# Substitutions in a minibinder against TatB

The target is the preprotein translocase subunit TatB from a Nitrososphaerota archaeon.

Target sequence: MSKEIEISNEEITELETNSSSIDMEGEVCPYPQIIAREELKKIEPGGIVIIKTDHVMATKAVPQSVIEEISKYGIWKSGAGQYKIVLWKKSK

Starting minibinder: SMSDALLAELVFEFEQFKPFLDEVLAHPKLQQKMADLDEEVNAQVSHFKIHEAKIKEFERTRKASEEELKALIEFTKFMINMGQEFIAEANN

All structures and binding outcomes described here are computed, and none is measured in an experiment.

## L72F

L72, on binder helix 4, rests against target P30. With phenylalanine here, the modelled interaction gets much stronger, and this variant becomes the parent, the design on which further substitutions are made. The ring keeps P30 and also reaches target Y31. A better fit against these two cyclic side chains probably outweighs the hydrogen bonds lost at binder H47 and K54.

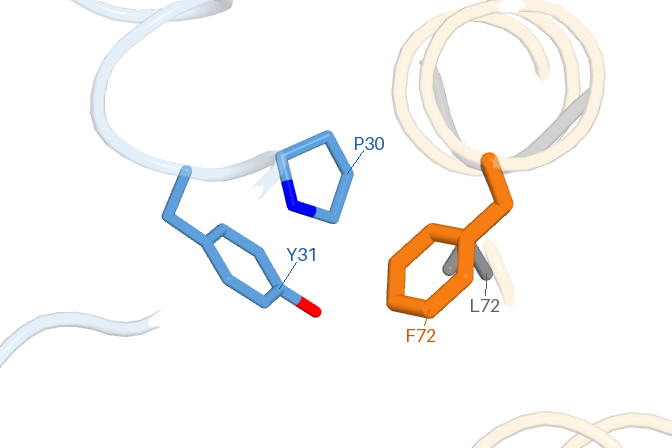
L72F, with the old side chain in gray, the new one in orange and target P30 and Y31 in blue. Dashes in these pictures mark polar contacts in a single prediction; some don't hold up in repeat predictions, and the text doesn't count them.

## E68R

Binder E68, on helix 4, lies against target Y31 and hydrogen-bonds to it. Arginine makes the modelled interaction much weaker, so the parent keeps E68. No reliable bound arrangement is predicted, which leaves the longer side chain and the reversed charge as possible causes.

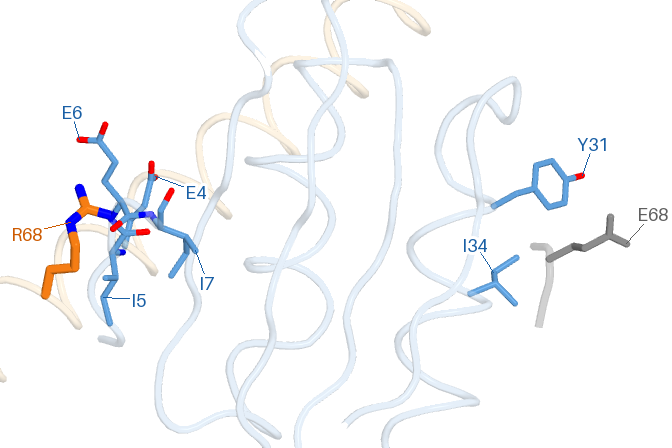
E68R superimposed on the parent's pose, near target Y31, I34 and E4 to I7.

## Q44F

On binder helix 3, Q44 contacts target M57. The modelled interaction strengthens with phenylalanine, and Q44F joins L72F in the parent. The ring meets the same methionine, whose nonpolar, sulfur-containing side chain likely suits an aromatic partner better than an amide. New contacts nearby may also help: binder E39 touches target V56 and hydrogen-bonds to target Y83, while binder E40 forms a salt bridge with target K60.

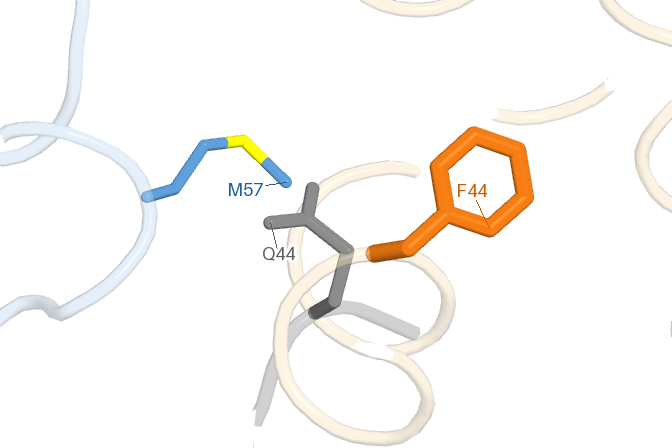
Q44F beside target M57.

## F44S

Serine replaces the binder ring that now lies on target M57. The modelled interaction gets weaker, and F44 stays. Serine only grazes M57, and binder E39 loses its contacts. Binder F48 and F78 now reach the methionine, but apparently cannot make up for the missing ring.

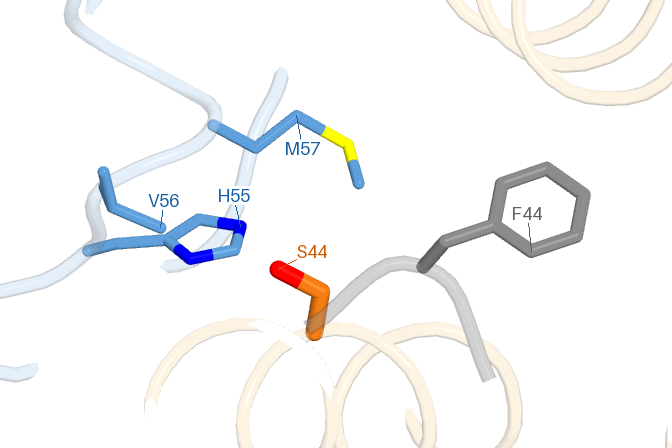
F44S with target H55, V56 and M57.

## E39W

E39, on binder helix 3, touches target V56 and hydrogen-bonds to target Y83. Tryptophan weakens the modelled interaction and is not kept. It lies against target M57 and K60 instead, and the salt bridge from binder E40 to K60 disappears. The new packing seems to be worth less than the polar links it displaces.

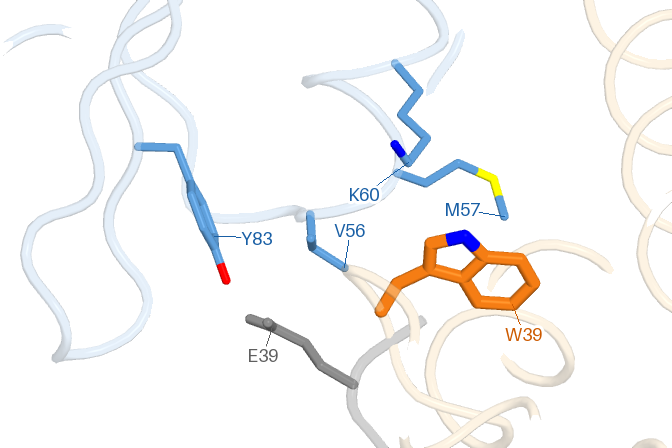
E39W among target V56, M57, K60 and Y83.

## Q32E

Binder Q32, on helix 2, has no lasting contact with the target. Glutamate leaves the modelled interaction about the same, so the parent stands. The added charge finds no partner, probably because it is too far from the interface.

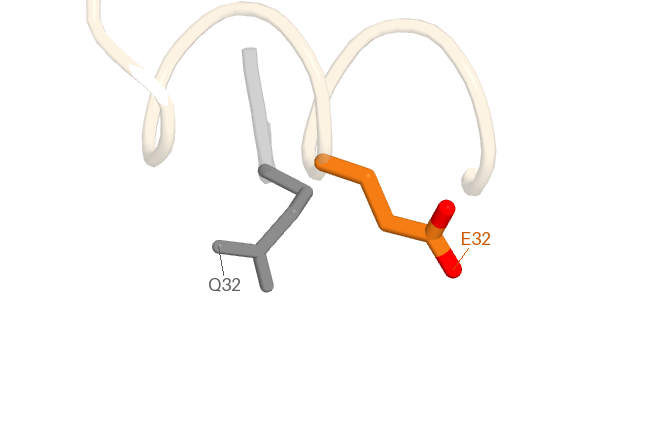
Q32E, with no target residue near enough to show.

## M79V

M79, on binder helix 4, is another neighbor of target M57. The modelled interaction hardly changes with valine, and M79 is retained. Valine still reaches M57, suggesting that a shorter nonpolar side chain is enough here.

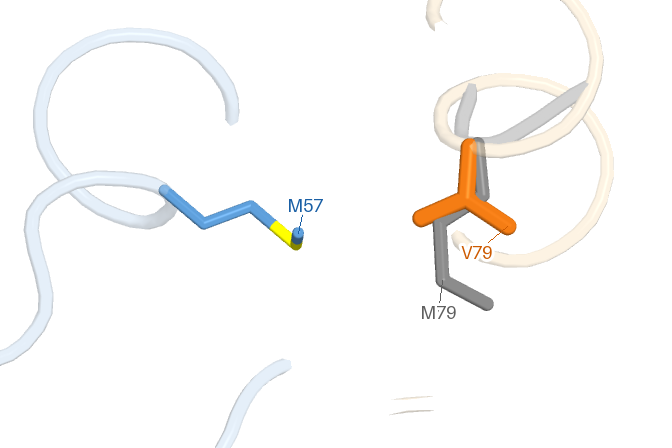
M79V next to target M57.

## F44I

This variant exchanges binder F44, which lies on target M57, for isoleucine. The result is a weaker modelled interaction, so the parent is unchanged. Isoleucine still contacts M57, and binder H47 gains a hydrogen bond to the backbone of target C29, but binder K54 and F75 lose target Y31 and P30, respectively. Taken with glutamine and serine, this suggests that position 44 benefits from a broad ring beyond simple hydrophobicity.

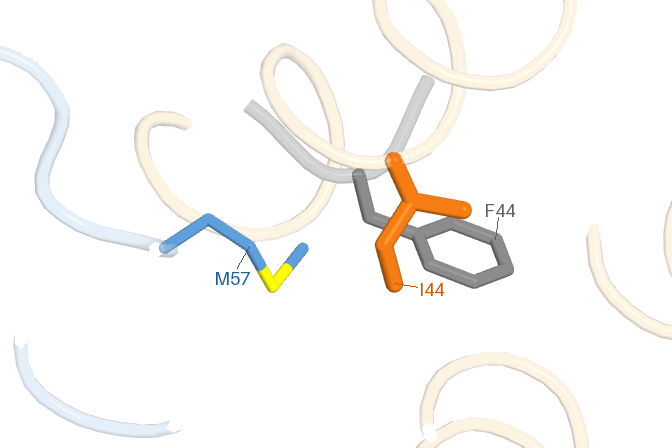
F44I against target M57.

## E67R

Binder E67, on helix 4, touches target I34 and sits near the like charge of target E38. With arginine, the modelled interaction stays about level, and E67 remains. Arginine keeps I34 and forms a salt bridge with E38. That pairing may earn little because water competes for both charges.

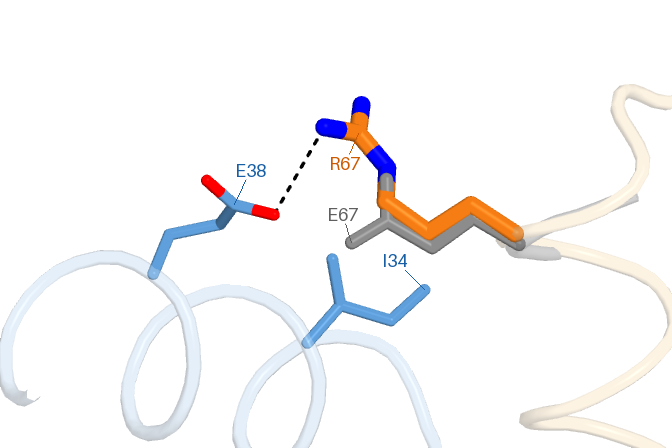
E67R with target I34 and E38.

## F72M

Methionine takes the place of binder F72, which spans target P30 and Y31. The modelled interaction is essentially unchanged, and the parent keeps F72. Methionine contacts only P30, as leucine did, so reaching Y31 cannot fully explain the earlier gain. Its flexible chain may fit where the forked tip of leucine fits poorly.

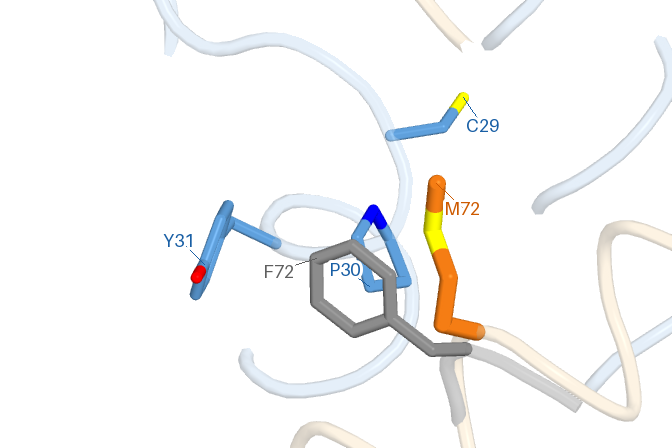
F72M near target C29, P30 and Y31.

## A71L

A71, on binder helix 4, tucks its methyl group against target P30 and I34. Leucine weakens the modelled interaction sharply and is dropped. It extends to target R37, but binder E67 loses I34 and binder F75 loses P30. The extra bulk probably props the helix away from the target.

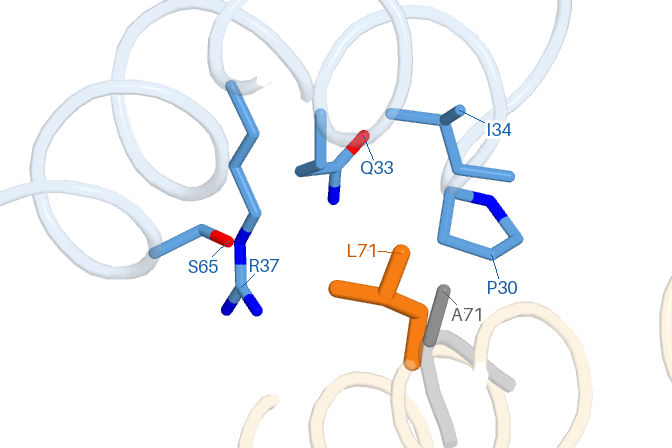
A71L among target P30, Q33, I34, R37 and S65.

## E68V

Valine replaces binder E68, the hydrogen-bond partner of target Y31. The modelled interaction holds roughly steady, and the parent stays as it is. Valine only brushes target Y31 and I34, so the hydrogen bond appears dispensable. The penalty for arginine therefore more likely comes from its length or positive charge.

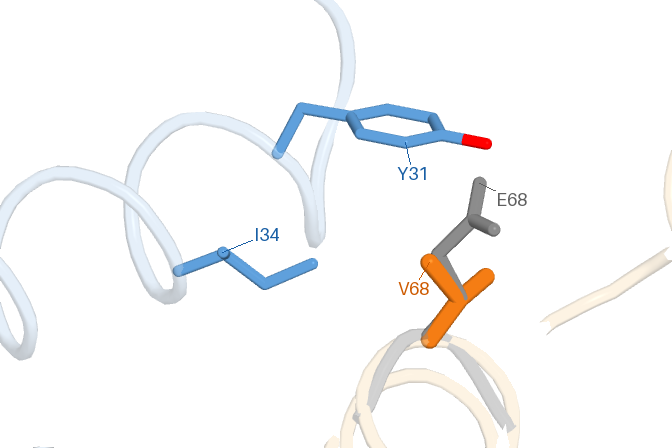
E68V beside target Y31 and I34.

## A43L

On binder helix 3, A43 makes only glancing contact with target V56 and M57. The modelled interaction gets weaker with leucine, so alanine stays. Leucine packs no more closely, and binder E39 loses its hydrogen bond to target Y83, perhaps because the larger residue nudges this stretch of helix.

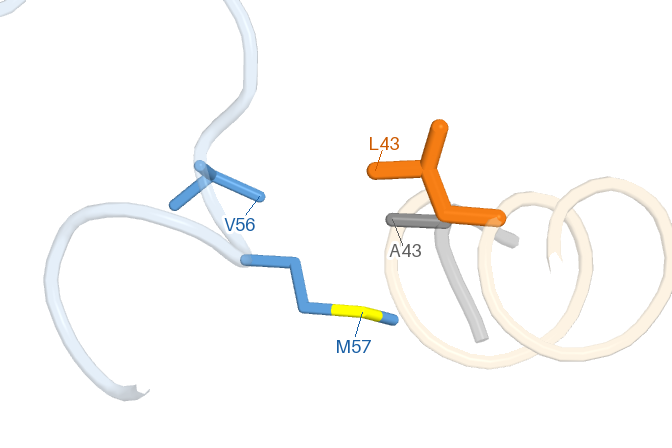
A43L near target V56 and M57.

## F72H

Here histidine stands in for binder F72 against target P30 and Y31. Little changes in the modelled interaction, and F72 remains. Histidine preserves both contacts, which suggests that a smaller, more polar ring can cover this surface about as well.

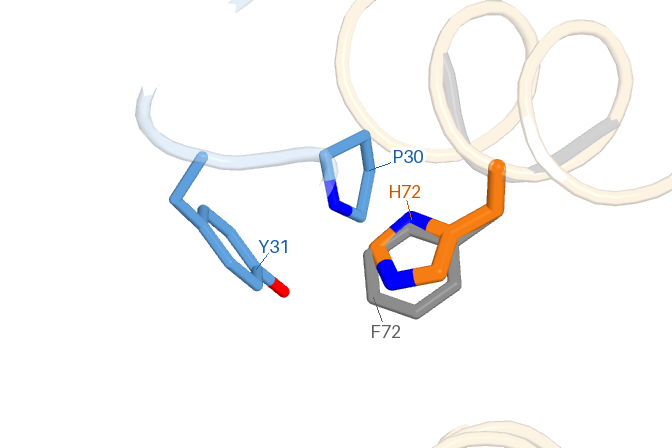
F72H with target P30 and Y31.

## A71F+F72V

Binder A71 contacts target P30 and I34, and binder F72 contacts target P30 and Y31. Changing both makes the modelled interaction far weaker, and neither substitution is kept. The prediction gives no dependable placement for the binder. Crowding at position 71 would agree with A71L, but the effect of valine cannot be separated out.

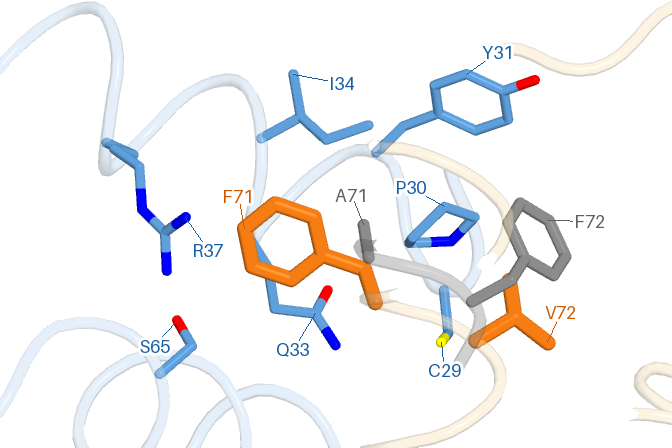
A71F+F72V with nearby target residues, including P30, Y31, I34 and R37.

## E39M+A71K

In the parent, binder E39 meets target V56 and Y83, while binder A71 meets target P30 and I34. This pair greatly weakens the modelled interaction and is set aside. Methionine loses the Y83 hydrogen bond and only skims V56. Lysine keeps the contacts of alanine but brings a positive charge near target R37, which loses its salt bridge to binder E74. Crowding and repulsion are plausible causes, though either substitution may contribute.

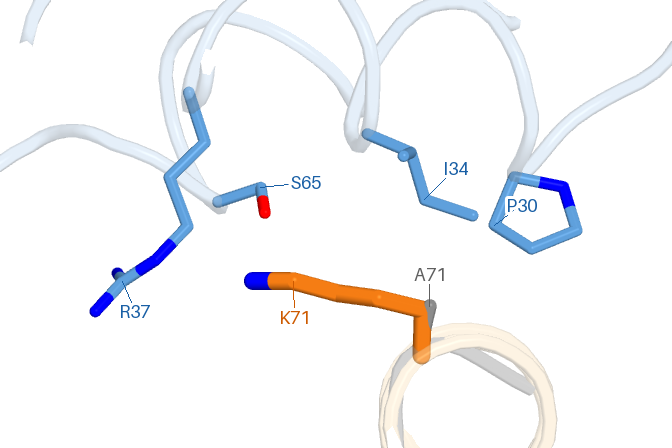
A71K among target P30, I34, R37 and S65.

## F75N

F75, on binder helix 4, spans target C29, P30, M57 and A61. Asparagine gives a weaker modelled interaction, so F75 is retained. The smaller, polar side chain keeps C29 and P30 but loses M57 and A61, suggesting that it takes a large nonpolar group to bridge this patch.

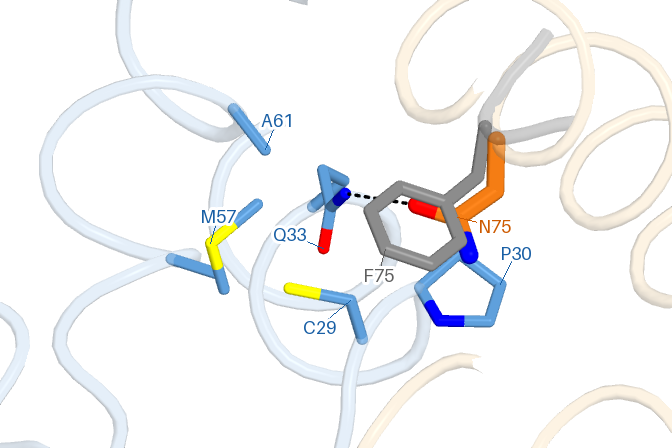
F75N with target C29, P30, Q33, M57 and A61.

## F17L+K49P

Neither F17, on binder helix 1, nor K49, on binder helix 3, makes sustained contact with the target. The modelled interaction gets stronger with this pair, and both substitutions enter the parent. The new residues also stay clear of the target, although binder H47 gains a contact with target V28. Proline can bend a helix and might reposition H47, but the contacts do not establish the cause or which substitution matters.

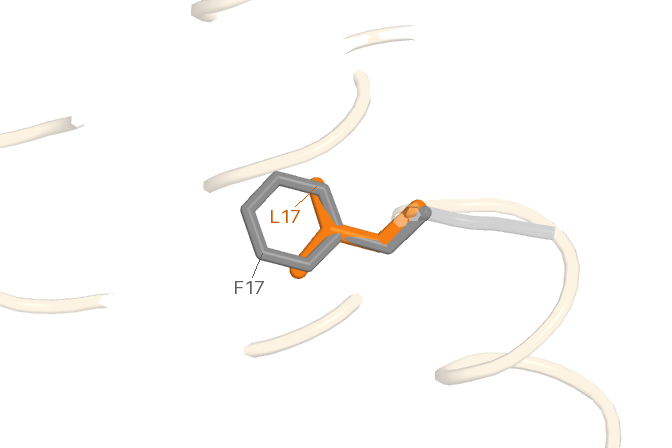
F17L, with no target residue close enough to appear.

## F75K+F78V

Binder F75 covers target C29, P30, M57 and A61, and binder F78, a turn along helix 4, lies against target K60, A61 and Q64. With lysine and valine in their places, the modelled interaction becomes much weaker, and the parent stands. No trustworthy complex is predicted. Removing both rings while placing a charge on a nonpolar patch probably disrupts the core of the interface.

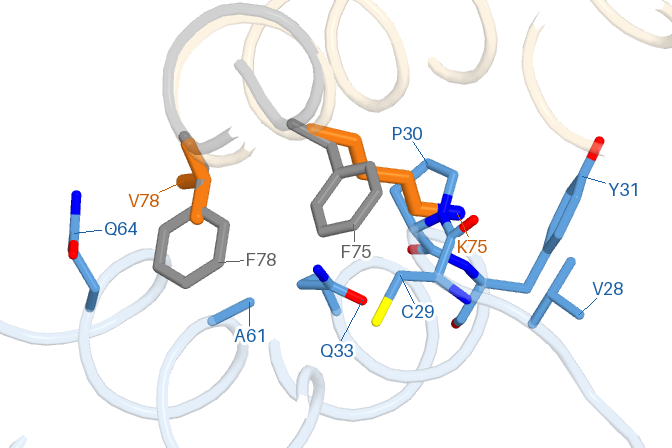
F75K+F78V superimposed on the parent's pose, near target C29, P30, A61 and Q64.

## L72F+Q44F+F17L+K49P

The last parent is the best design of the series, with a modelled interaction much stronger than that of the starting minibinder.

Final sequence: SMSDALLAELVFEFEQLKPFLDEVLAHPKLQQKMADLDEEVNAFVSHFPIHEAKIKEFERTRKASEEELKAFIEFTKFMINMGQEFIAEANN

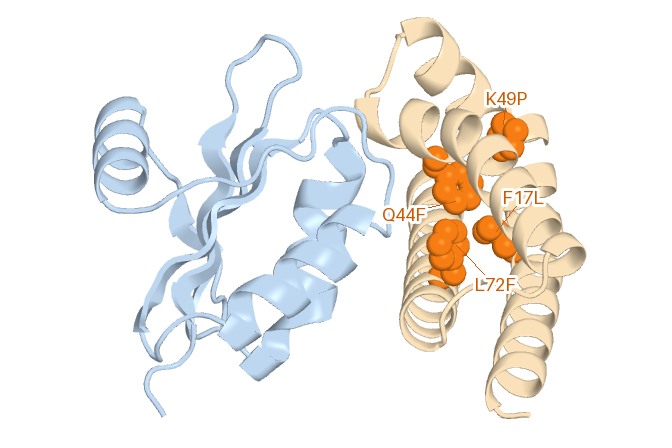
The final complex, with the target in pale blue, the binder in pale orange and the side chains that differ from the start as orange spheres.

## What the predictions favor against TatB

The predictions favor broad nonpolar contact from binder helices 3 and 4 around target P30, Y31, M57 and A61. Phenylalanine does best among the residues tried at binder position 44, against M57, and at position 75, between P30 and M57. At binder position 72, phenylalanine does far better than leucine, and methionine or histidine serves about as well as phenylalanine. Binder F78 extends the packing to target K60 and Q64, though it is never changed alone.

Around this core, the favored design has glutamates at binder positions 39, 40 and 74, paired with target Y83, K60 and R37, respectively. Not every polar pair counts: a salt bridge from binder position 67 brings no clear predicted gain, and position 68 tolerates valine.

Binder positions 71 and 43 fare best as alanine, with bulk especially costly at 71. The predictions also argue against arginine at 68, tryptophan at 39 and a small polar side chain at 44 or 75.